User: A glutamine in a helical stretch of my target, a lipocalin-like domain-containing protein from Flavobacteriales, lies amid the side chains of a designed nanobody.

The target is: MKKLNILLVVLITLLSCSSNNESPLINYEGKWVLTQMRESIPNSETTGSEMEWQEFYILNADGTFKKSRERNGIITELFGTYTLLSSSNENLLELTYNSESDIIGSCYSNLNEGMYFQSENILFSNWEQCDGPGLKYKKVN

The starting nanobody is: QVQLQESGGGLVQAGGSLRLSCAASGSSSSIFSGGWYRQAPGKQREFVAISAGERTGYAGSVKGRFTISRDNAKNTVYLQMNSLEPEDTAVYYCNVIIENELYWGQGTQVTVSA

Modelled complex:
Amino acid sequence: MKKLNILLVVLITLLSCSSNNESPLINYEGKWVLTQMRESIPNSETTGSEMEWQEFYILNADGTFKKSRERNGIITELFGTYTLLSSSNENLLELTYNSESDIIGSCYSNLNEGMYFQSENILFSNWEQCDGPGLKYKKVN
Amino acid sequence: QVQLQESGGGLVQAGGSLRLSCAASGSSSSIFSGGWYRQAPGKQREFVAISAGERTGYAGSVKGRFTISRDNAKNTVYLQMNSLEPEDTAVYYCNVIIENELYWGQGTQVTVSA
Repeated sequence: MKKLNILLVVLITLLSCSSNNESPLINYEGKWVLTQMRESIPNSETTGSEMEWQEFYILNADGTFKKSRERNGIITELFGTYTLLSSSNENLLELTYNSESDIIGSCYSNLNEGMYFQSENILFSNWEQCDGPGLKYKKVN
Repeated sequence: QVQLQESGGGLVQAGGSLRLSCAASGSSSSIFSGGWYRQAPGKQREFVAISAGERTGYAGSVKGRFTISRDNAKNTVYLQMNSLEPEDTAVYYCNVIIENELYWGQGTQVTVSA
């Protein structure tokens, strides 16, 4: 009786201690679709079928993601994991790809991509900070 | 309203060093991502360095000579430039992501004499 009760209490406390790093307030899981591109020159925004490529991410609850780009009729898909940088303003999403690809817009290496939330439903690539285009994504259903 | 102020530019002889600063004011938020571009006369603007989270990236022409850093307590991005060469002569611009927006600075001149 005493040993079983001690074991049960220890088991409950271990389970209780593991839950404090739960998700941020932003509901980021889901599908994020590229809706706008821009260059570093004025009036360079393109949308819809005028964009040089079509693209989306799927962010899964388990911290995995898919990136899909269609360009000139060719679909390229990549997979990886993502993390949200934990800080007081939580503005940066970091993606790590499983393999190198020309569709990774990275300022750091071919395997890492940074993104930031403008709002709950608007996500931007940080690739614009390092010679990439401005890429705006919107969350869909 | 967020405002950016670059400083630390100037004239230096080849082989010398400069430290550029880019301070963000008008916000209580921290800089999560800051970077540097440069533009020489008659040339296109080119990427120099970026710092975001714990990651950094550099253009090949400056790697090993330049170091980017951030001081979140001062809301400032730095560019330490060592072993300067005449081809490093340019206007240097900072950029930051703060308050969920990307901001660009006005630029500071760096001139490297032979």

Expert: That is target Q129, numbering each chain sequentially rather than by an antibody scheme. All structures and binding effects here are computed, not measured. Each design edits the best design so far.

User: Binder R55, in CDR2, forms a salt bridge with target E94, hydrogen-bonds to N112 and rests against Y108. How does R55T affect recognition?

Expert: Predicted recognition suffers, and no reliable pose emerges. Threonine probably lacks the reach and charge to engage target E94.

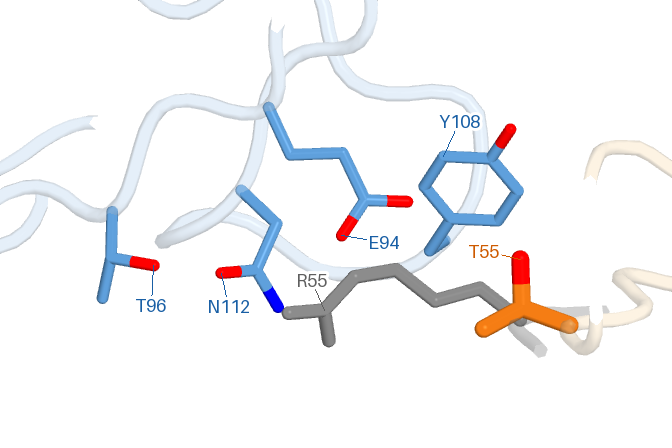
R55T, with the old side chain gray, the new one orange, and target E94, Y108 and N112 blue. Only one of the repeated predictions is pictured each time, with dashes for its possible hydrogen bonds; only those that persist from model to model count as bonds in the text.

User: Should I prioritize S33A/A52G/R55A? Besides R55, it changes binder S33, which hydrogen-bonds to target Q129, and A52, which touches target Y108.

Expert: No, predicted binding falls sharply, leaving the pose uncertain. Lost polar contacts may be responsible, but the edits cannot be separated.

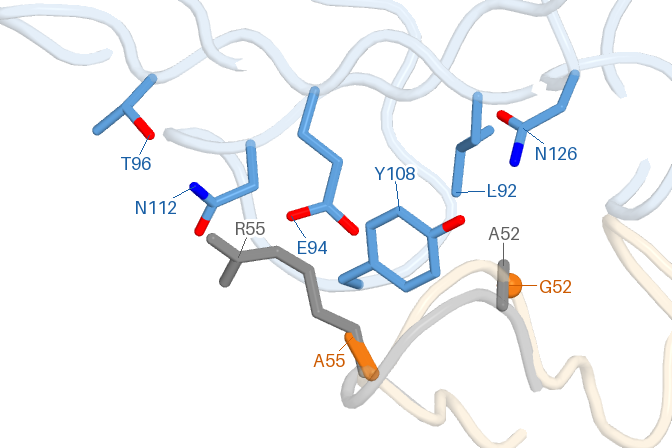
R55A and A52G, laid onto the earlier pose, near target E94, Y108 and N112.

User: How does A52R/N100L compare? Binder A52 meets target Y108, while N100 in CDR3 lies against target F117 and Q118.

Expert: It falls far short in predicted affinity, with no dependable pose. Arginine may crowd the space around alanine, though the leucine could also contribute.

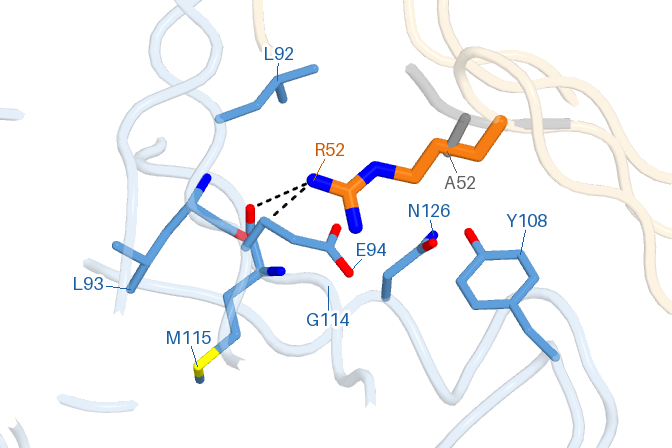
A52R among target L92, E94, Y108 and N126.

User: Does S30Q/I97D gain or lose affinity? Binder S30 has no lasting contact, and I97 touches target Y116 and Q129.

Expert: It is predicted to lose a great deal, and its placement is unresolved. Partly burying a negative charge beside target Y116 is a plausible cost.

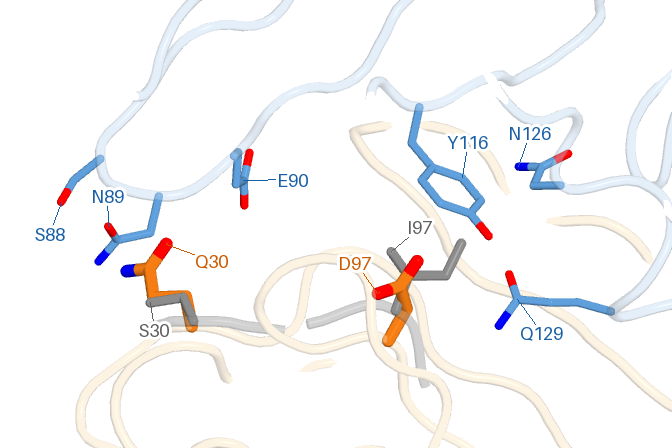
I97D and S30Q with target E90, Y116 and Q129.

User: Does I97P/N100H give better affinity? These binder positions touch target Y116 and Q129, and F117 and Q118, respectively.

Expert: No, predicted affinity is about equal, so the starting design stays. Both replacements keep those contacts, which may explain the tolerance. Binder H100 adds hydrogen bonds to the backbone of target F117 and Q118, and binder R55 bonds to target T96, without evident net benefit.

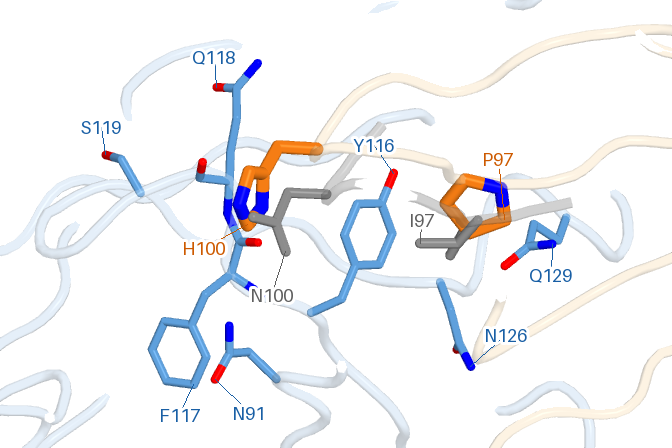
N100H and I97P with target Y116, F117, Q118 and Q129.

User: What does N95D/N100Y do to recognition? Binder N95 hydrogen-bonds to target Q129, and N100 adjoins target F117 and Q118.

Expert: Modelled recognition worsens, with no trustworthy pose. Aspartate cannot donate a side-chain hydrogen bond as asparagine can, which may matter, as may tyrosine's bulk.

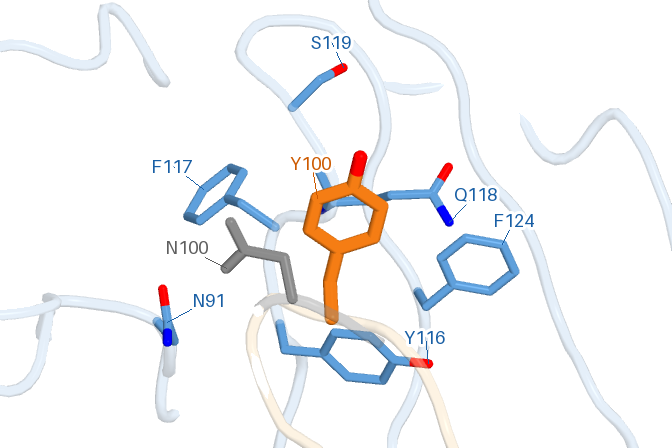
N100Y, laid onto the earlier pose, near target F117, Q118 and F124.

User: Binder F32, in CDR1, contacts target S87, E90, N91 and L92. Is F32L worth prioritizing?

Expert: Yes, predicted binding rises, making this the best design so far. Leucine gives up target S87 but keeps the rest. Perhaps it fits more easily, though the contacts alone don't explain the gain.

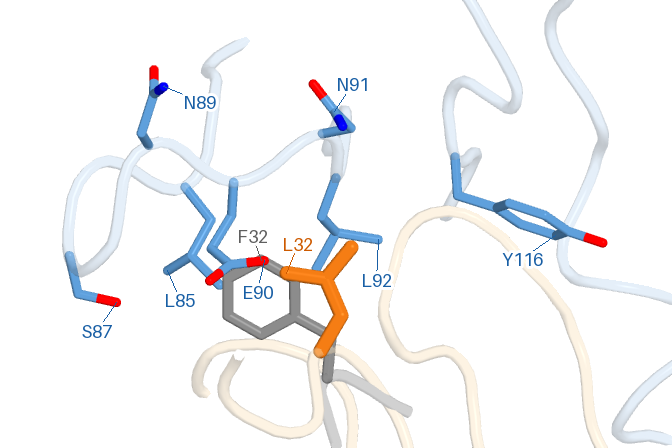
F32L beside target S87, E90, N91 and L92.

User: How does G53L/R55T measure up to that? Binder G53 grazes target L85, L92 and E94, while R55 here touches target Y108 and hydrogen-bonds to N112.

Expert: Its predicted affinity falls short. Binder L53 settles against target L85 and L92, but T55 retains only target Y108. Losing arginine probably outweighs the added packing, since R55T alone also hurts.

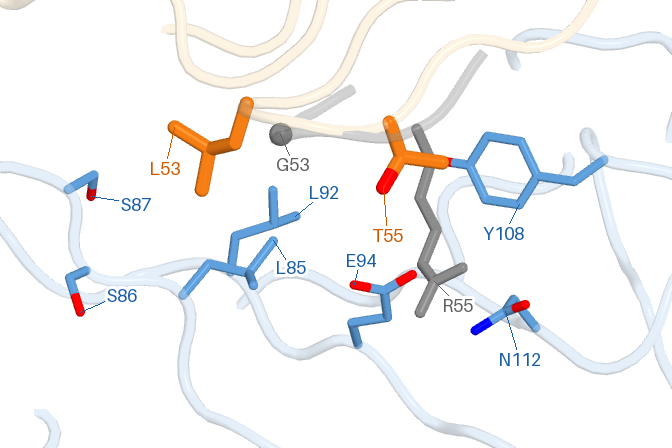
R55T and G53L with target L85, L92, Y108 and N112.

User: Is R55E/L102F a gain or a loss? Binder R55 engages target Y108 and N112, and L102 lies against target E128 and Q129.

Expert: A predicted loss. Binder E55 keeps those neighbours and hydrogen-bonds to target N110 and N112, but F102 loses target E128 and binder L32 loses target E90. The new glutamate may also repel target E94.

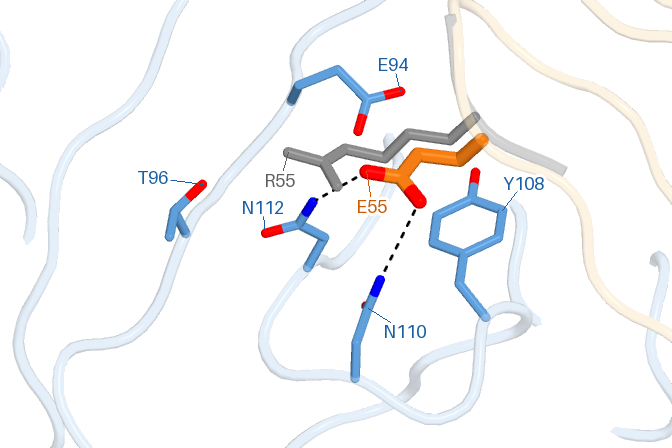
R55E near target E94, Y108, N110 and N112.

User: How does S29F/G35S change recognition? In CDR1, S29 makes no consistent contact and G35 only brushes target Q129.

Expert: Predicted recognition improves, and both edits carry forward. Binder F29 meets target N89 and E90. Binder S35 nestles against target Q129 and hydrogen-bonds to its backbone, while binder Y37 and N95 gain bonds to that residue too. A fuller network there may help, though the edits arrive together.

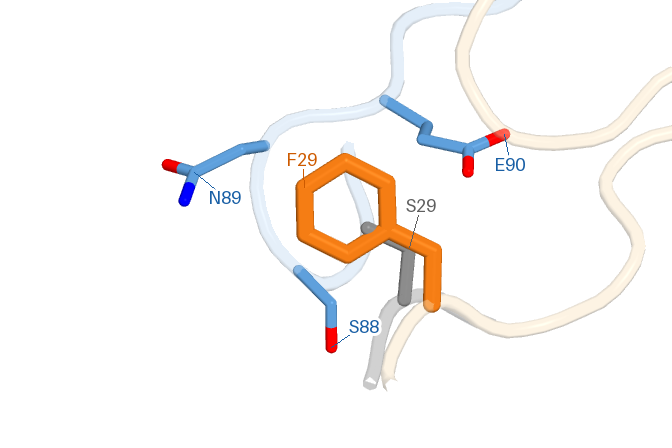
S29F beside target S88, N89 and E90.

User: Should L32N/A52V/I97R be a priority? Binder L32 touches target E90, N91 and L92; A52 skims target L92, Y108 and N126; and I97 meets target Y116 and Q129.

Expert: Yes, computed binding rises, and this becomes the best design so far. Binder R97 forms a salt bridge with target E90 while staying against Y116. Binder V52 fits against target L92 and N126, and N32 keeps target E90. Charge pairing and snugger packing could both contribute.

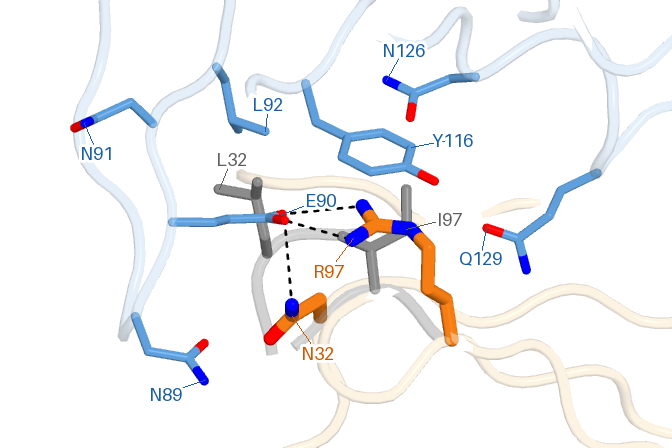
L32N and I97R with target E90, L92 and Y116.

User: How does S33A/L102R compare with it? Binder S33 hydrogen-bonds to target Q129, and L102 touches target E128 and Q129.

Expert: It does better in predicted affinity, so both edits stay. Binder R102 forms a salt bridge with target E128 and hydrogen-bonds to its backbone and to Q129. Binder A33 still touches target Q129, whose side chain now bonds to binder S35. These gains plausibly outweigh the hydrogen bonds lost at binder positions 33, 37 and 47.

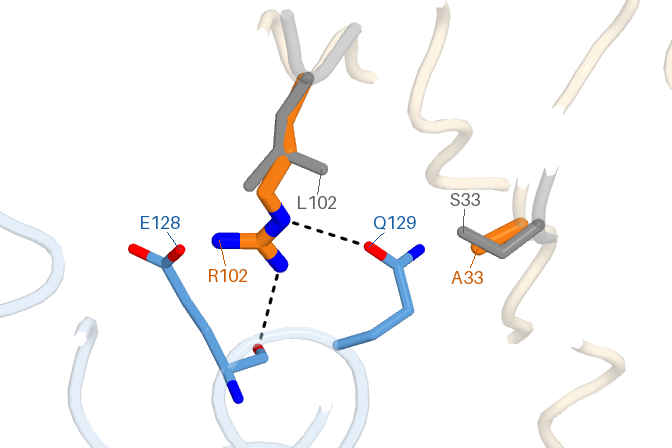
L102R and S33A with target E128 and Q129.

User: Does affinity rise or fall with G34E/T56A/R97K? Binder G34 and T56 barely reach target Q129 and Y108, respectively, while R97 pairs with target E90 and touches Y116.

Expert: Predicted affinity drops steeply, and no clear pose is found. Glutamate may not fit where glycine sits, or lysine may replace arginine poorly; the cause is unresolved.

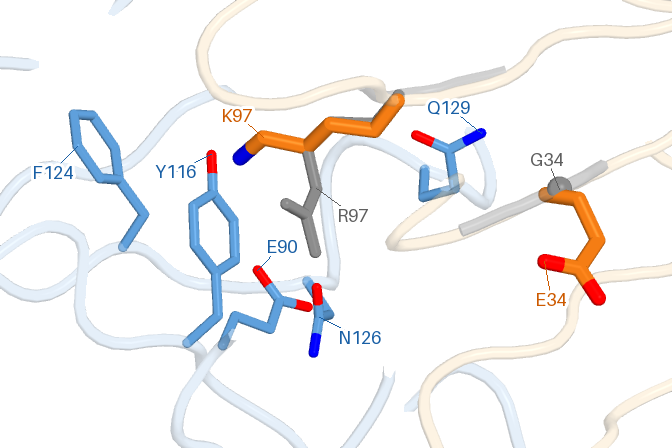
R97K and G34E, laid onto the earlier pose, near target E90, Y116 and Q129.

User: Does N95L/R102I beat the best design so far? Binder N95 and R102 both hydrogen-bond to target Q129, and R102 pairs with target E128.

Expert: No, expected affinity is poorer. Binder L95 merely rests against target Q129, and I102 hardly reaches the target. Hydrocarbon side chains presumably cannot replace the polar links.

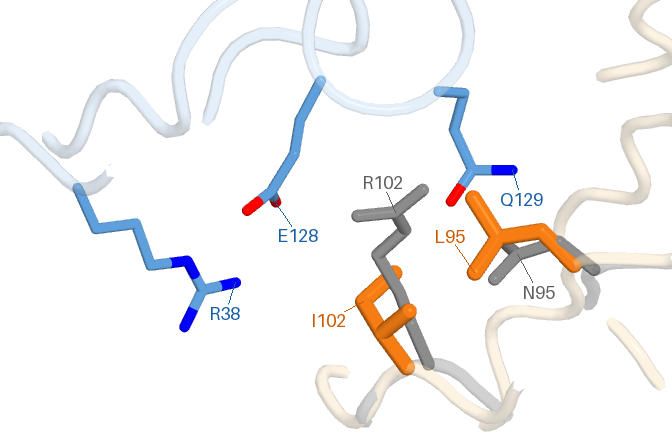
R102I and N95L with target R38, E128 and Q129.

User: Binder S35 hydrogen-bonds to the backbone and side chain of target Q129. What is the effect of S35G on recognition?

Expert: Predicted recognition suffers greatly. Glycine holds no stable contact, binder N95 loses its bonds to target Q129, and binder Y37 loses its bond to target D131. This lone edit suggests that serine supports the surrounding network.

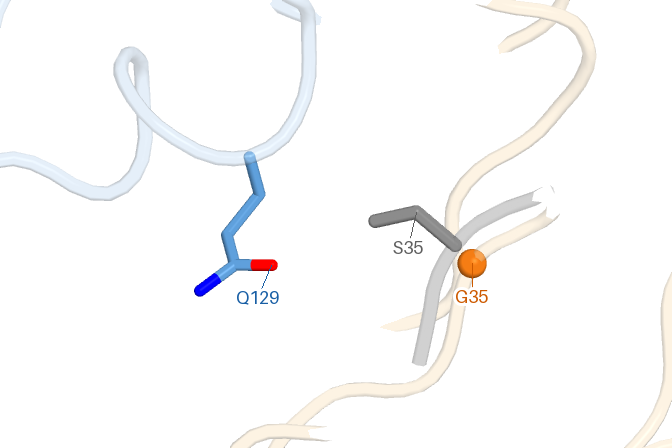
S35G beside target Q129.

User: Should I prioritize N32R/R55D? Binder N32 hydrogen-bonds to the backbone of target S88 and touches E90, while R55 pairs with target E94 and contacts Y108 and N112.

Expert: No, predicted binding falls heavily, without a convincing pose. Aspartate probably repels target E94, though N32R may share the blame.

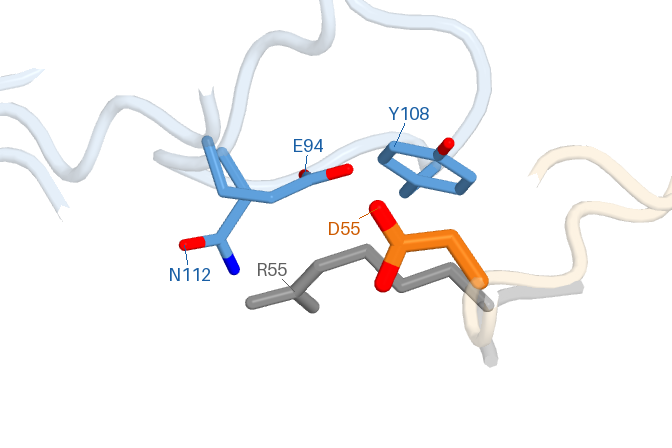
R55D, laid onto the earlier pose, near target E94, Y108 and N112.

User: Which design is best overall?

Expert: The one carrying S29F/F32N/S33A/G35S/A52V/I97R/L102R. It is predicted to bind far better than the start, and its interface is modelled with confidence.

Its sequence is: QVQLQESGGGLVQAGGSLRLSCAASGSSFSINAGSWYRQAPGKQREFVAISVGERTGYAGSVKGRFTISRDNAKNTVYLQMNSLEPEDTAVYYCNVRIENERYWGQGTQVTVSA

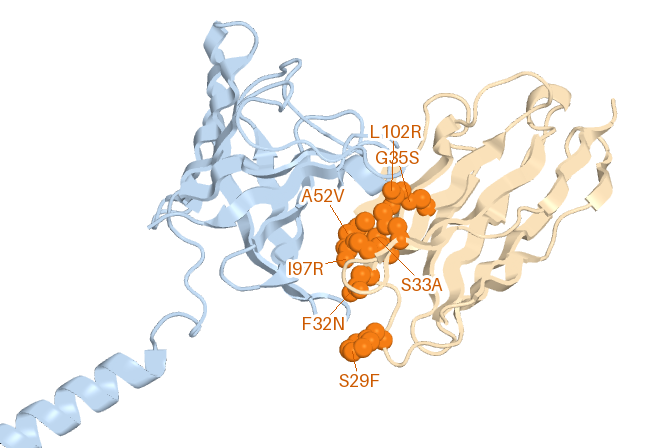
The whole final complex, with the target pale blue, the binder pale orange and side chains that differ from the start as orange spheres.

User: What does this target want from a binder?

Expert: The predictions favor hydrogen-bonding partners around target Q129, most clearly serine at binder position 35, alongside binder N95 and Y37. They also favor arginines facing the site's glutamates: binder R55, R97 and R102 pair with target E94, E90 and E128, respectively. Of those arginines, only R55 is tested alone.

Modest side chains suit the spaces between, with binder N32 by target E90, binder A33 on target Q129 and binder V52 against target L92, although these come from combined edits. Binder F47 and I50 add packing but are never varied.

The predictions disfavor glycine at binder position 35 and short or acidic residues at 55. Less certainly, because other edits accompany them, they disfavor acids at 34, 95 or 97, arginine at 52, and hydrophobic replacements for the polar contacts at 95 and 102.